Designing a minibinder against an Aquimarina DUF1064 protein

The target is a DUF1064 domain-containing protein from Aquimarina.

Target sequence: MREDFALHYADRRAKERGYDAYRIVYREFVIPAMGSLKFQAYNELWLVTHIDWGLMVKSDYGRYDHWYTKEIRENAHEHGDRIEIVNTRKYQRKIRFLQVILKTNTDDGSKT

Starting minibinder: QKASVRVRLRDPNGNSKRYFIGPPTSEKGDTYTYNVSLDDGKSDSTLFSITVKASDALVSLLSEAKERLGYKIEEFEVPFVN

Backbone model:
Amino acid sequence: MREDFALHYADRRAKERGYDAYRIVYREFVIPAMGSLKFQAYNELWLVTHIDWGLMVKSDYGRYDHWYTKEIRENAHEHGDRIEIVNTRKYQRKIRFLQVILKTNTDDGSKT
Amino acid sequence: QKASVRVRLRDPNGNSKRYFIGPPTSEKGDTYTYNVSLDDGKSDSTLFSITVKASDALVSLLSEAKERLGYKIEEFEVPFVN
Repeated sequence: MREDFALHYADRRAKERGYDAYRIVYREFVIPAMGSLKFQAYNELWLVTHIDWGLMVKSDYGRYDHWYTKEIRENAHEHGDRIEIVNTRKYQRKIRFLQVILKTNTDDGSKT
Repeated sequence: QKASVRVRLRDPNGNSKRYFIGPPTSEKGDTYTYNVSLDDGKSDSTLFSITVKASDALVSLLSEAKERLGYKIEEFEVPFVN
């Protein structure tokens, strides 16, 4: 999804999920040829803002194959919990996320 | 009531600093004006002001900081405000 839309999406989704504060980090990953990367993203939302052709994103939130996405789904680019990014191509590929780190007033560091 | 924003920006020279964008200092119709300062624990000095439409305030604030200064956004935090 576009960055400007992803920023609005993140703000709305954080509030819908009952969080009242959040931090967003811009992330880019290079996935090795025929390789994969794994992440744990509990209490986070990862929003895909760019994905090279031939990458597959799998998470506890669902699966997103860039090759086969024909549907316009609001959360098709939202991932979380256990995340794996698989490169099916013989060349390195890039993916960019907004990493939304969710916080509550009980997480400390909020204003009073 | 809108929360303040703390943001880390990288300038064109590669220096990364934190900035504070406080609550609106004025409201005129559907626009809000915000002051931007360094978030470095020293006395608060306004570096510049941003005026944006309220309906898109978050996106407009970040876009204006990026476009006006040529900075890259590395991260930002939106704390809850009562």

Every structure and outcome described here is a model's prediction, and none has been checked by experiment.

1. What happens if the binder takes L58H in its helix and I73F in its sixth strand? The mutant is expected to be a weaker binder. Neither it nor the starting design can be placed reliably on the target, so no contact explains the difference.

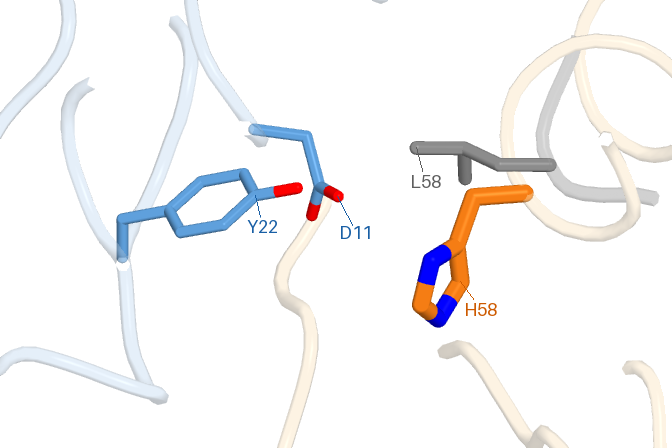
L58H is shown with target D11 and Y22; in close-ups the old side chain is gray, the new one orange and target residues blue. Throughout, dashed lines are the polar contacts of just the one model drawn; some don't hold up in repeat predictions, and the text doesn't count them.

2. How does F80H, at the far end of the sixth strand, fare? Predicted affinity stays about level. The histidine hydrogen-bonds to target D20 and rests against A21, but the starting design offers no dependable pose for comparison, and it remains the working design.

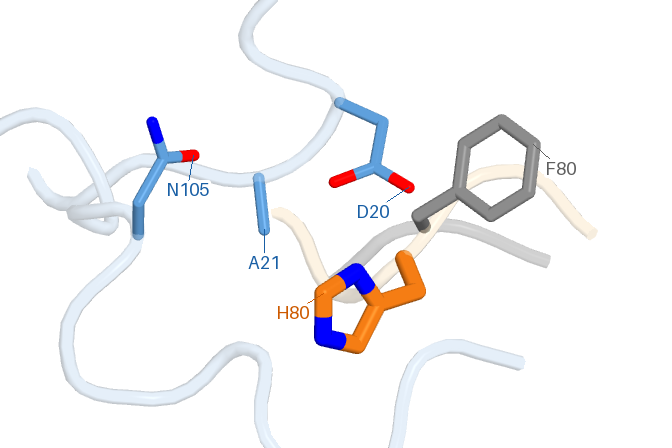
F80H is shown with target D20, A21 and N105.

3. What about I73F alone? It is expected to hurt. The binding mode is still unresolved, so the reason is unclear, but replacing this branched side chain with a ring could account for the first mutant's decline.

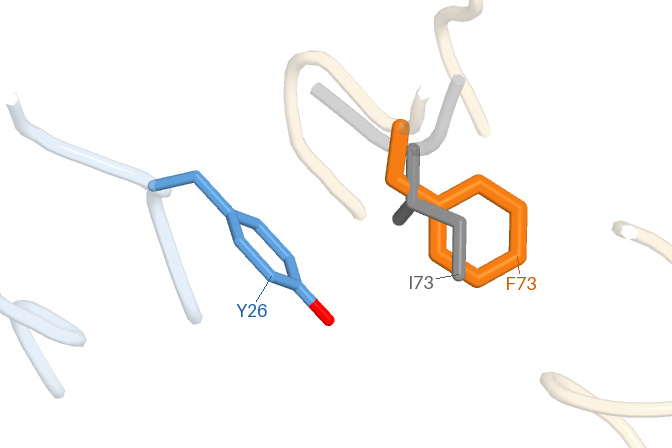
I73F is shown with target Y26.

4. What do S4Y, in the first strand, and F76V, in the sixth, do together? The modelled interface improves, and this becomes the working design. A defined pose emerges, with V76 hydrogen-bonded backbone to backbone with target I24, while Y4 makes no lasting contact. Valine favors strands and may support this pairing, though neither substitution is tested alone.

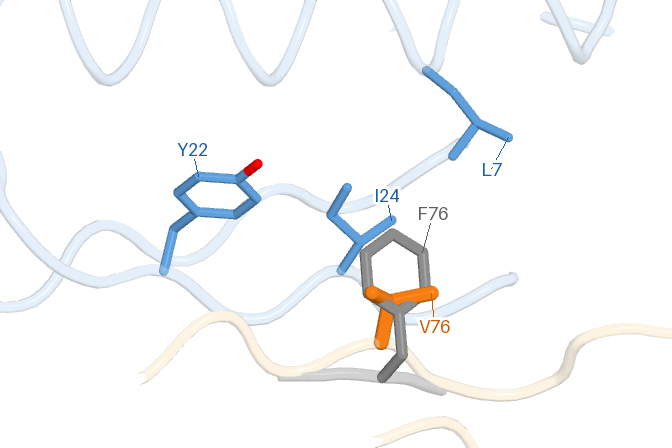
F76V is shown with target L7, Y22 and I24.

5. And if the sixth strand takes E74I and V76N? Predicted affinity decreases sharply. Binder E74 and V76 had paired through their backbones with target Y26 and I24; now no reliable pose remains. Asparagine is a poor strand former and may undermine the pairing, but E74I could contribute too.

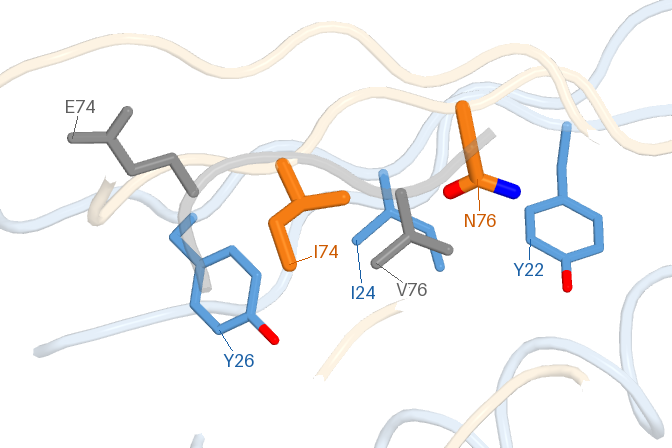
V76N and E74I are shown with target Y22, I24 and Y26.

6. What does P79K do, further along that strand? It is expected to help, and joins the working design. Proline only grazed target D20 and A21, whereas lysine lies against A21 and hydrogen-bonds to the backbone of T112 in the target's tail. Its reach may matter, as may removing a proline, which fits regular strands poorly.

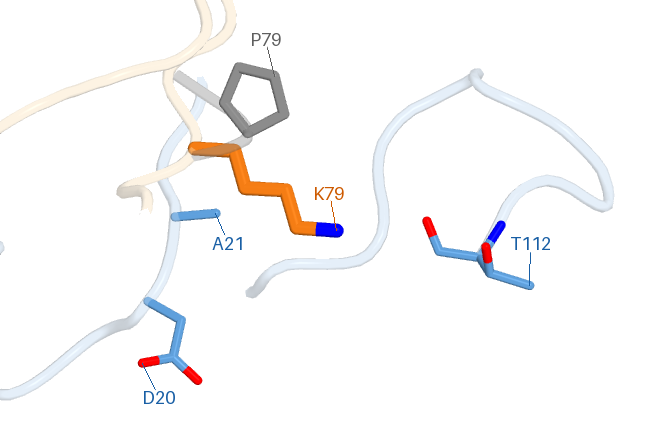
P79K is shown with target D20, A21 and T112.

7. How does the sixth strand respond to E77F? Predicted affinity increases, and the working design keeps the substitution. Glutamate leaned on target R23; phenylalanine instead meets A21 and D107. Binder F20 and F80 also gain contacts with target K111 and Y19, respectively. The ring plausibly supplies a nonpolar surface between the target's strand and tail.

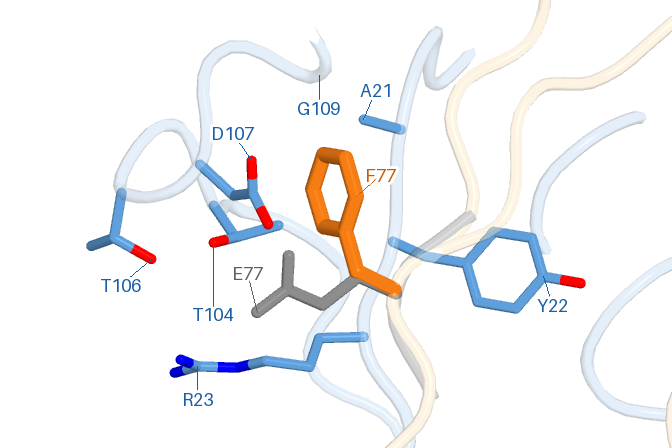
E77F is shown with target A21, Y22, R23, T104, T106, D107 and G109.

8. What comes of V5L in the first strand with S45E in a loop? The modelled interface is about as good as before, and the working design stands. Neither position holds a steady target contact, before or after. Small shifts elsewhere, such as binder K79 trading target A21 for a salt bridge with D20, bring no net gain.

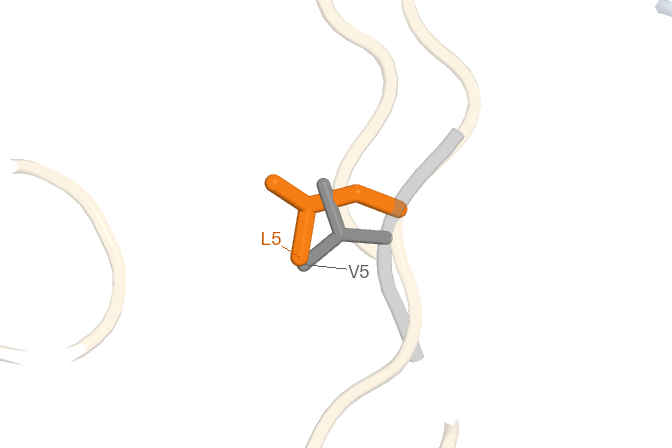
V5L is shown with no target residue near enough to draw.

9. Suppose Y4S restores the original serine, alongside F80H? Predicted affinity hardly changes, so neither is retained. Binder Y4 had only brushed the target's tail. F80 lay against target A14, K15, Y19, D20 and Y22; histidine keeps K15, D20 and the backbone pairing with D20, and adds a hydrogen bond to D11. That bond may offset the lost packing.

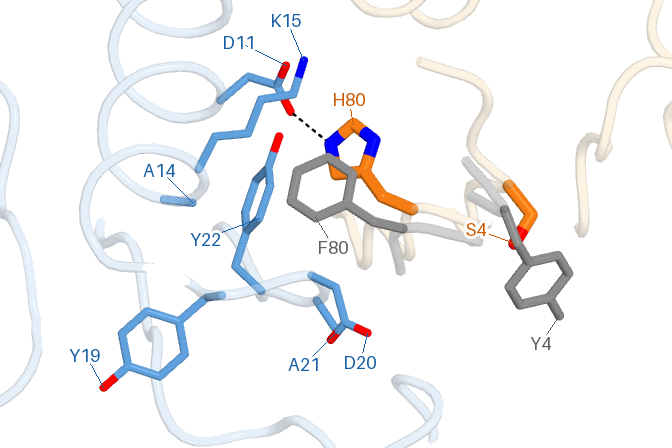
F80H and Y4S are shown with target D11, A14, K15, Y19, D20, A21 and Y22.

10. What does a larger ring, Y4W, do in the first strand? It is expected to make little difference and is set aside. Tyrosine skimmed target S110 and K111, and tryptophan merely skims G109, so the extra surface appears to go unused.

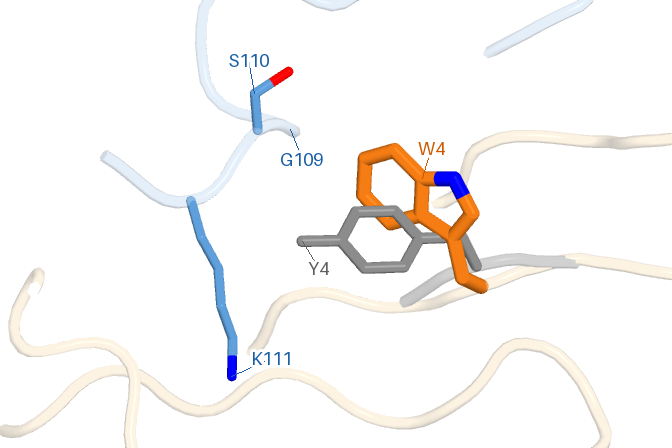
Y4W is shown with target G109, S110 and K111.

11. How about D44Q and D56N in the binder's loops, with V59I in its helix? The mutant is expected to bind about as well, leaving the working design unchanged. Position 44 stays clear of the target, and position 56 loses a faint touch on target H8. Isoleucine keeps valine's contacts with target L7 and H8 but not D4, suggesting that either branched side chain suits this helical face.

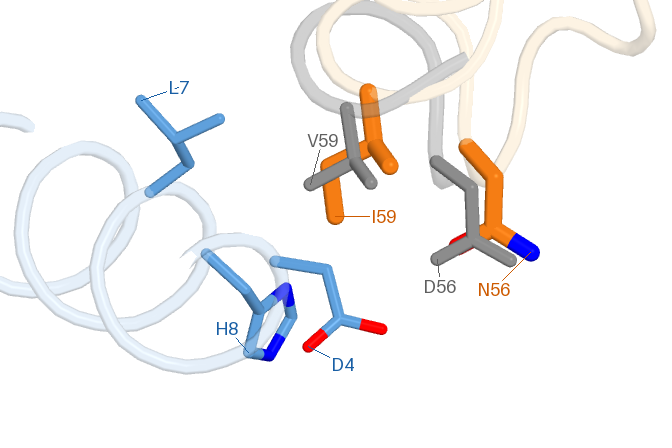
V59I and D56N are shown with target D4, L7 and H8.

12. What if S26K, in the third strand, accompanies S45E and F80H? The mutant is expected to be a stronger binder and becomes the working design. K26 and E45, like the serines they replace, make no steady target contact, while H80 again exchanges some packing for a hydrogen bond to target D11. Elsewhere, binder Q1 bonds to target K15, Y4 bonds to the D108 backbone, and R6 meets G109. Earlier mutants with S45E or F80H were neutral, but S26K is never tested alone, so the gain belongs to the combination.

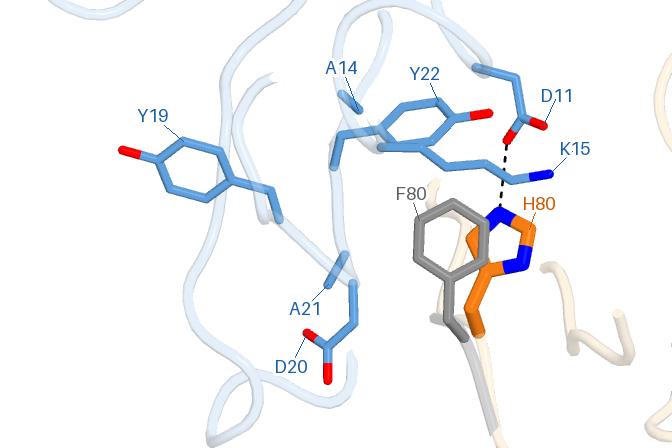
F80H is shown with target D11, A14, K15, Y19, D20, A21 and Y22.

13. What follows from R6M in the first strand, with V76Y and F77Y in the sixth? The modelled interface deteriorates. Methionine cannot replace arginine's hydrogen bond to the target D108 backbone, and it loses G109 and S110. Y76 keeps the backbone pairing and adds target L7 and Y26, but Y77 gives up K103, D107 and D108. A looser hold on the tail is a plausible cause, though no single substitution can be blamed.

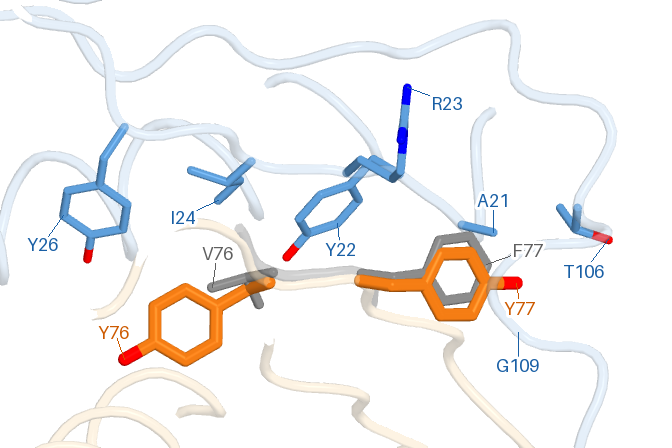
F77Y and V76Y are shown with target A21, Y22, R23, I24, Y26, T106 and G109.

14. What does reversing a charge in the second strand, with R18D, do? Predicted affinity decreases. Arginine lay along target S110 and T112 and hydrogen-bonded to their backbones; aspartate keeps no steady contact. Binder Y4 and R6 also lose their bonds to target D108. A long hydrogen-bond donor seems to help secure the tail.

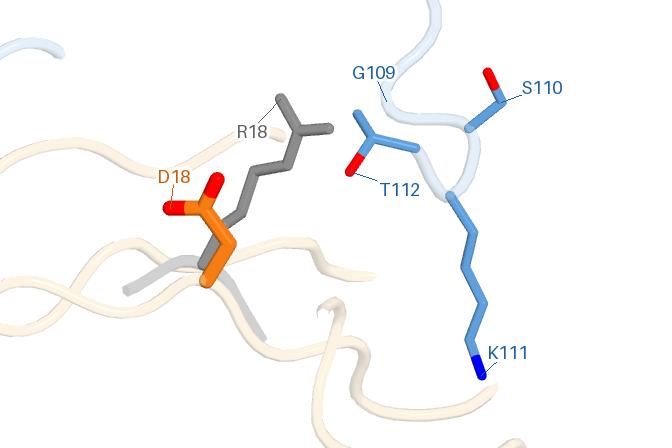
R18D is shown with target G109, S110, K111 and T112.

15. How do F77N, V78K and H80Y fare together in the sixth strand? The mutant is expected to be a much weaker binder. N77 abandons phenylalanine's contacts with target A21 and the tail, touching only R23. K78 gains a salt bridge to target D11, Y80 hydrogen-bonds to K15 instead of D11, and both keep their backbone pairing. The new polar bonds may be poor compensation for the lost ring at 77, although the three effects cannot be separated.

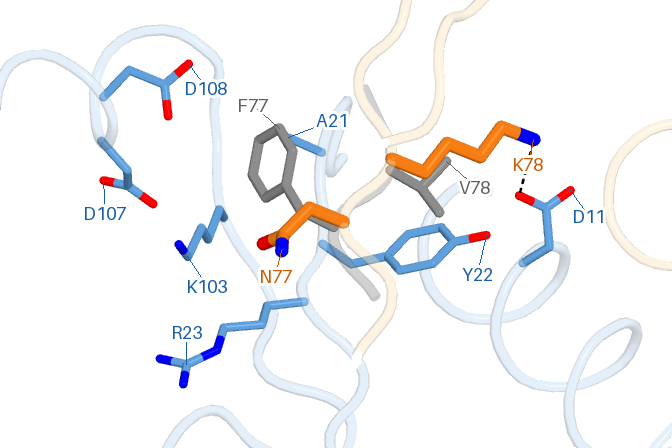
F77N and V78K are shown with target D11, A21, Y22, R23, K103, D107 and D108.

16. What about L58T and K66I in the helix, plus K79Y? The modelled interface deteriorates badly. No trustworthy pose survives. Binder L58 had only light contacts and K66 no steady ones, whereas K79 formed a salt bridge with target D20 and bonded to the N105 backbone. Tyrosine lacks that charge, but the two β-branched replacements might also unsettle the binder's helix.

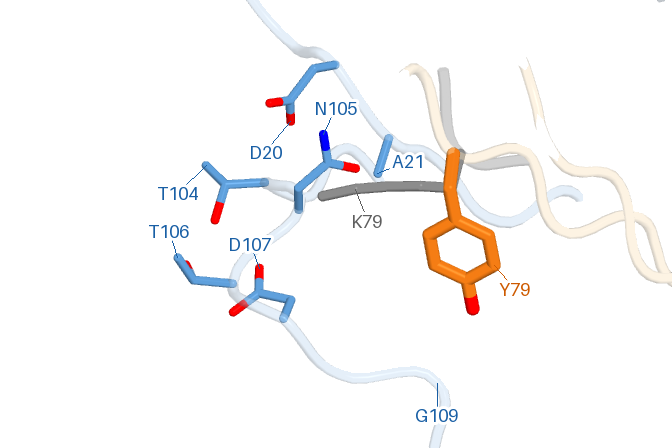
K79Y is shown with target D20, A21, T104, N105, T106, D107 and G109.

17. What happens with a different ring in the sixth strand, F77H? It is expected to hurt greatly. Phenylalanine touched target A21, K103, D107, D108 and G109; histidine keeps only D108, despite hydrogen-bonding to it. Binder Y4, R6 and R18 lose tail contacts as well. This lone substitution suggests that broad nonpolar packing matters more here than an added hydrogen bond.

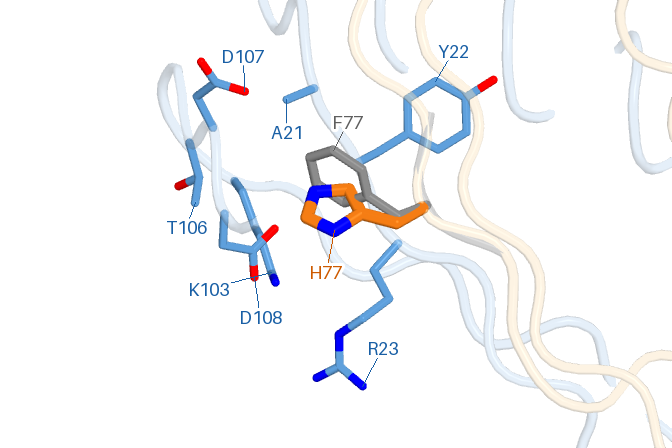
F77H is shown with target A21, Y22, R23, K103, T106, D107 and D108.

18. And R18E, which puts a longer acid than aspartate in the second strand? The mutant is expected to be a weaker binder. Glutamate also loses arginine's contacts with target S110 and T112. Added length does not rescue an acid, probably because a carboxylate cannot donate hydrogen bonds to backbone carbonyls.

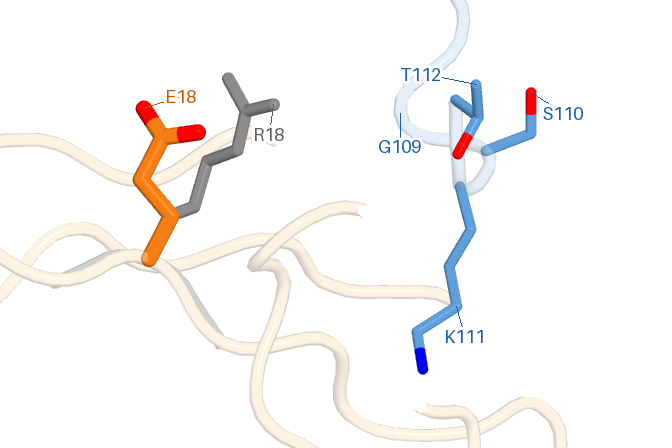
R18E is shown with target G109, S110, K111 and T112.

19. What results from R8Q in the first strand, with V76A and V78A in the sixth? Predicted affinity decreases steeply. Position 8 loses only a glancing contact with target T112. The alanines keep their backbone bonds to target I24 and Y22, and A78 still touches Y22, yet binder Y4, R6 and R18 lose tail contacts. The local contacts explain little; alanine's weaker preference for strands may contribute.

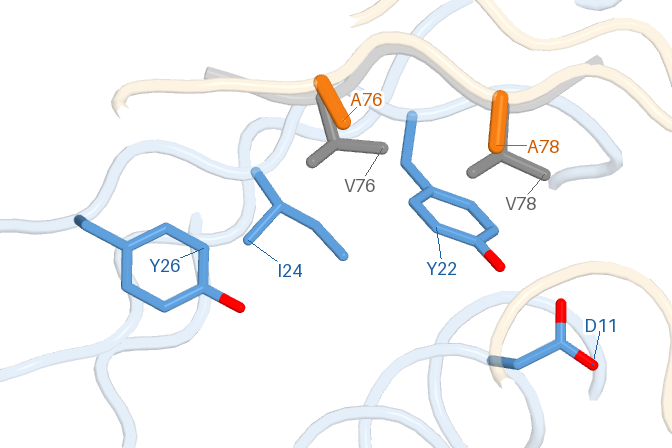
V78A and V76A are shown with target D11, Y22, I24 and Y26.

The best design overall is mutant 12, carrying S4Y, S26K, S45E, F76V, E77F, P79K and F80H. It has a confidently modelled interface and is expected to be a far stronger binder than the starting design.

Final minibinder: QKAYVRVRLRDPNGNSKRYFIGPPTKEKGDTYTYNVSLDDGKSDETLFSITVKASDALVSLLSEAKERLGYKIEEVFVKHVN

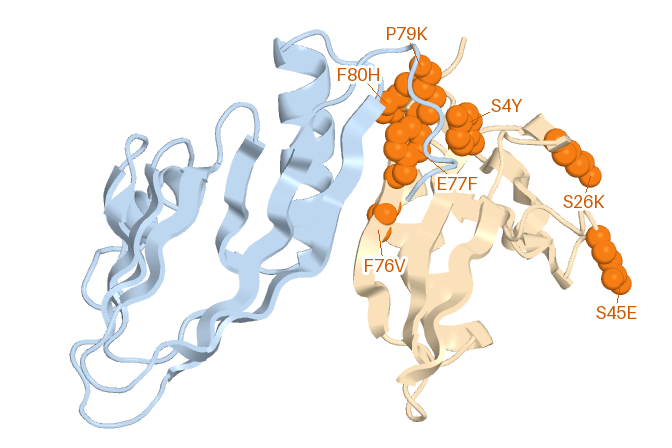
The final complex is shown with the target pale blue, the binder pale orange and side chains that differ from the start as orange spheres.

What, then, does this target want? The predictions favor a binder strand whose positions 74, 76, 78 and 80 pair through the backbone with target Y26, I24, Y22 and D20, respectively. Valine suits 76 and 78, on the evidence of combined substitutions, and either histidine or phenylalanine serves at 80. Binder I73 rests on target Y26, E75 forms a salt bridge with R23, and the nonpolar V59 and L62 cover L7 on the target's helix.

The models also favor holding the target's tail. The clearest preferences are phenylalanine at binder position 77, lying between target A21 and the tail, and arginine at 18, bonding to target S110 and T112. Lysine at 79 reaches target D20 and N105, while binder R6 and Y4 bond to the target's D108 backbone, although position 4 appears tolerant.

The predictions argue against histidine or glutamate at 77, acids at 18, proline at 79 and, from the starting design, phenylalanine at 73. Less certainly, they disfavor poor strand formers at 76 and 78, and any exchange that gains a polar bond at the cost of the hold on the tail.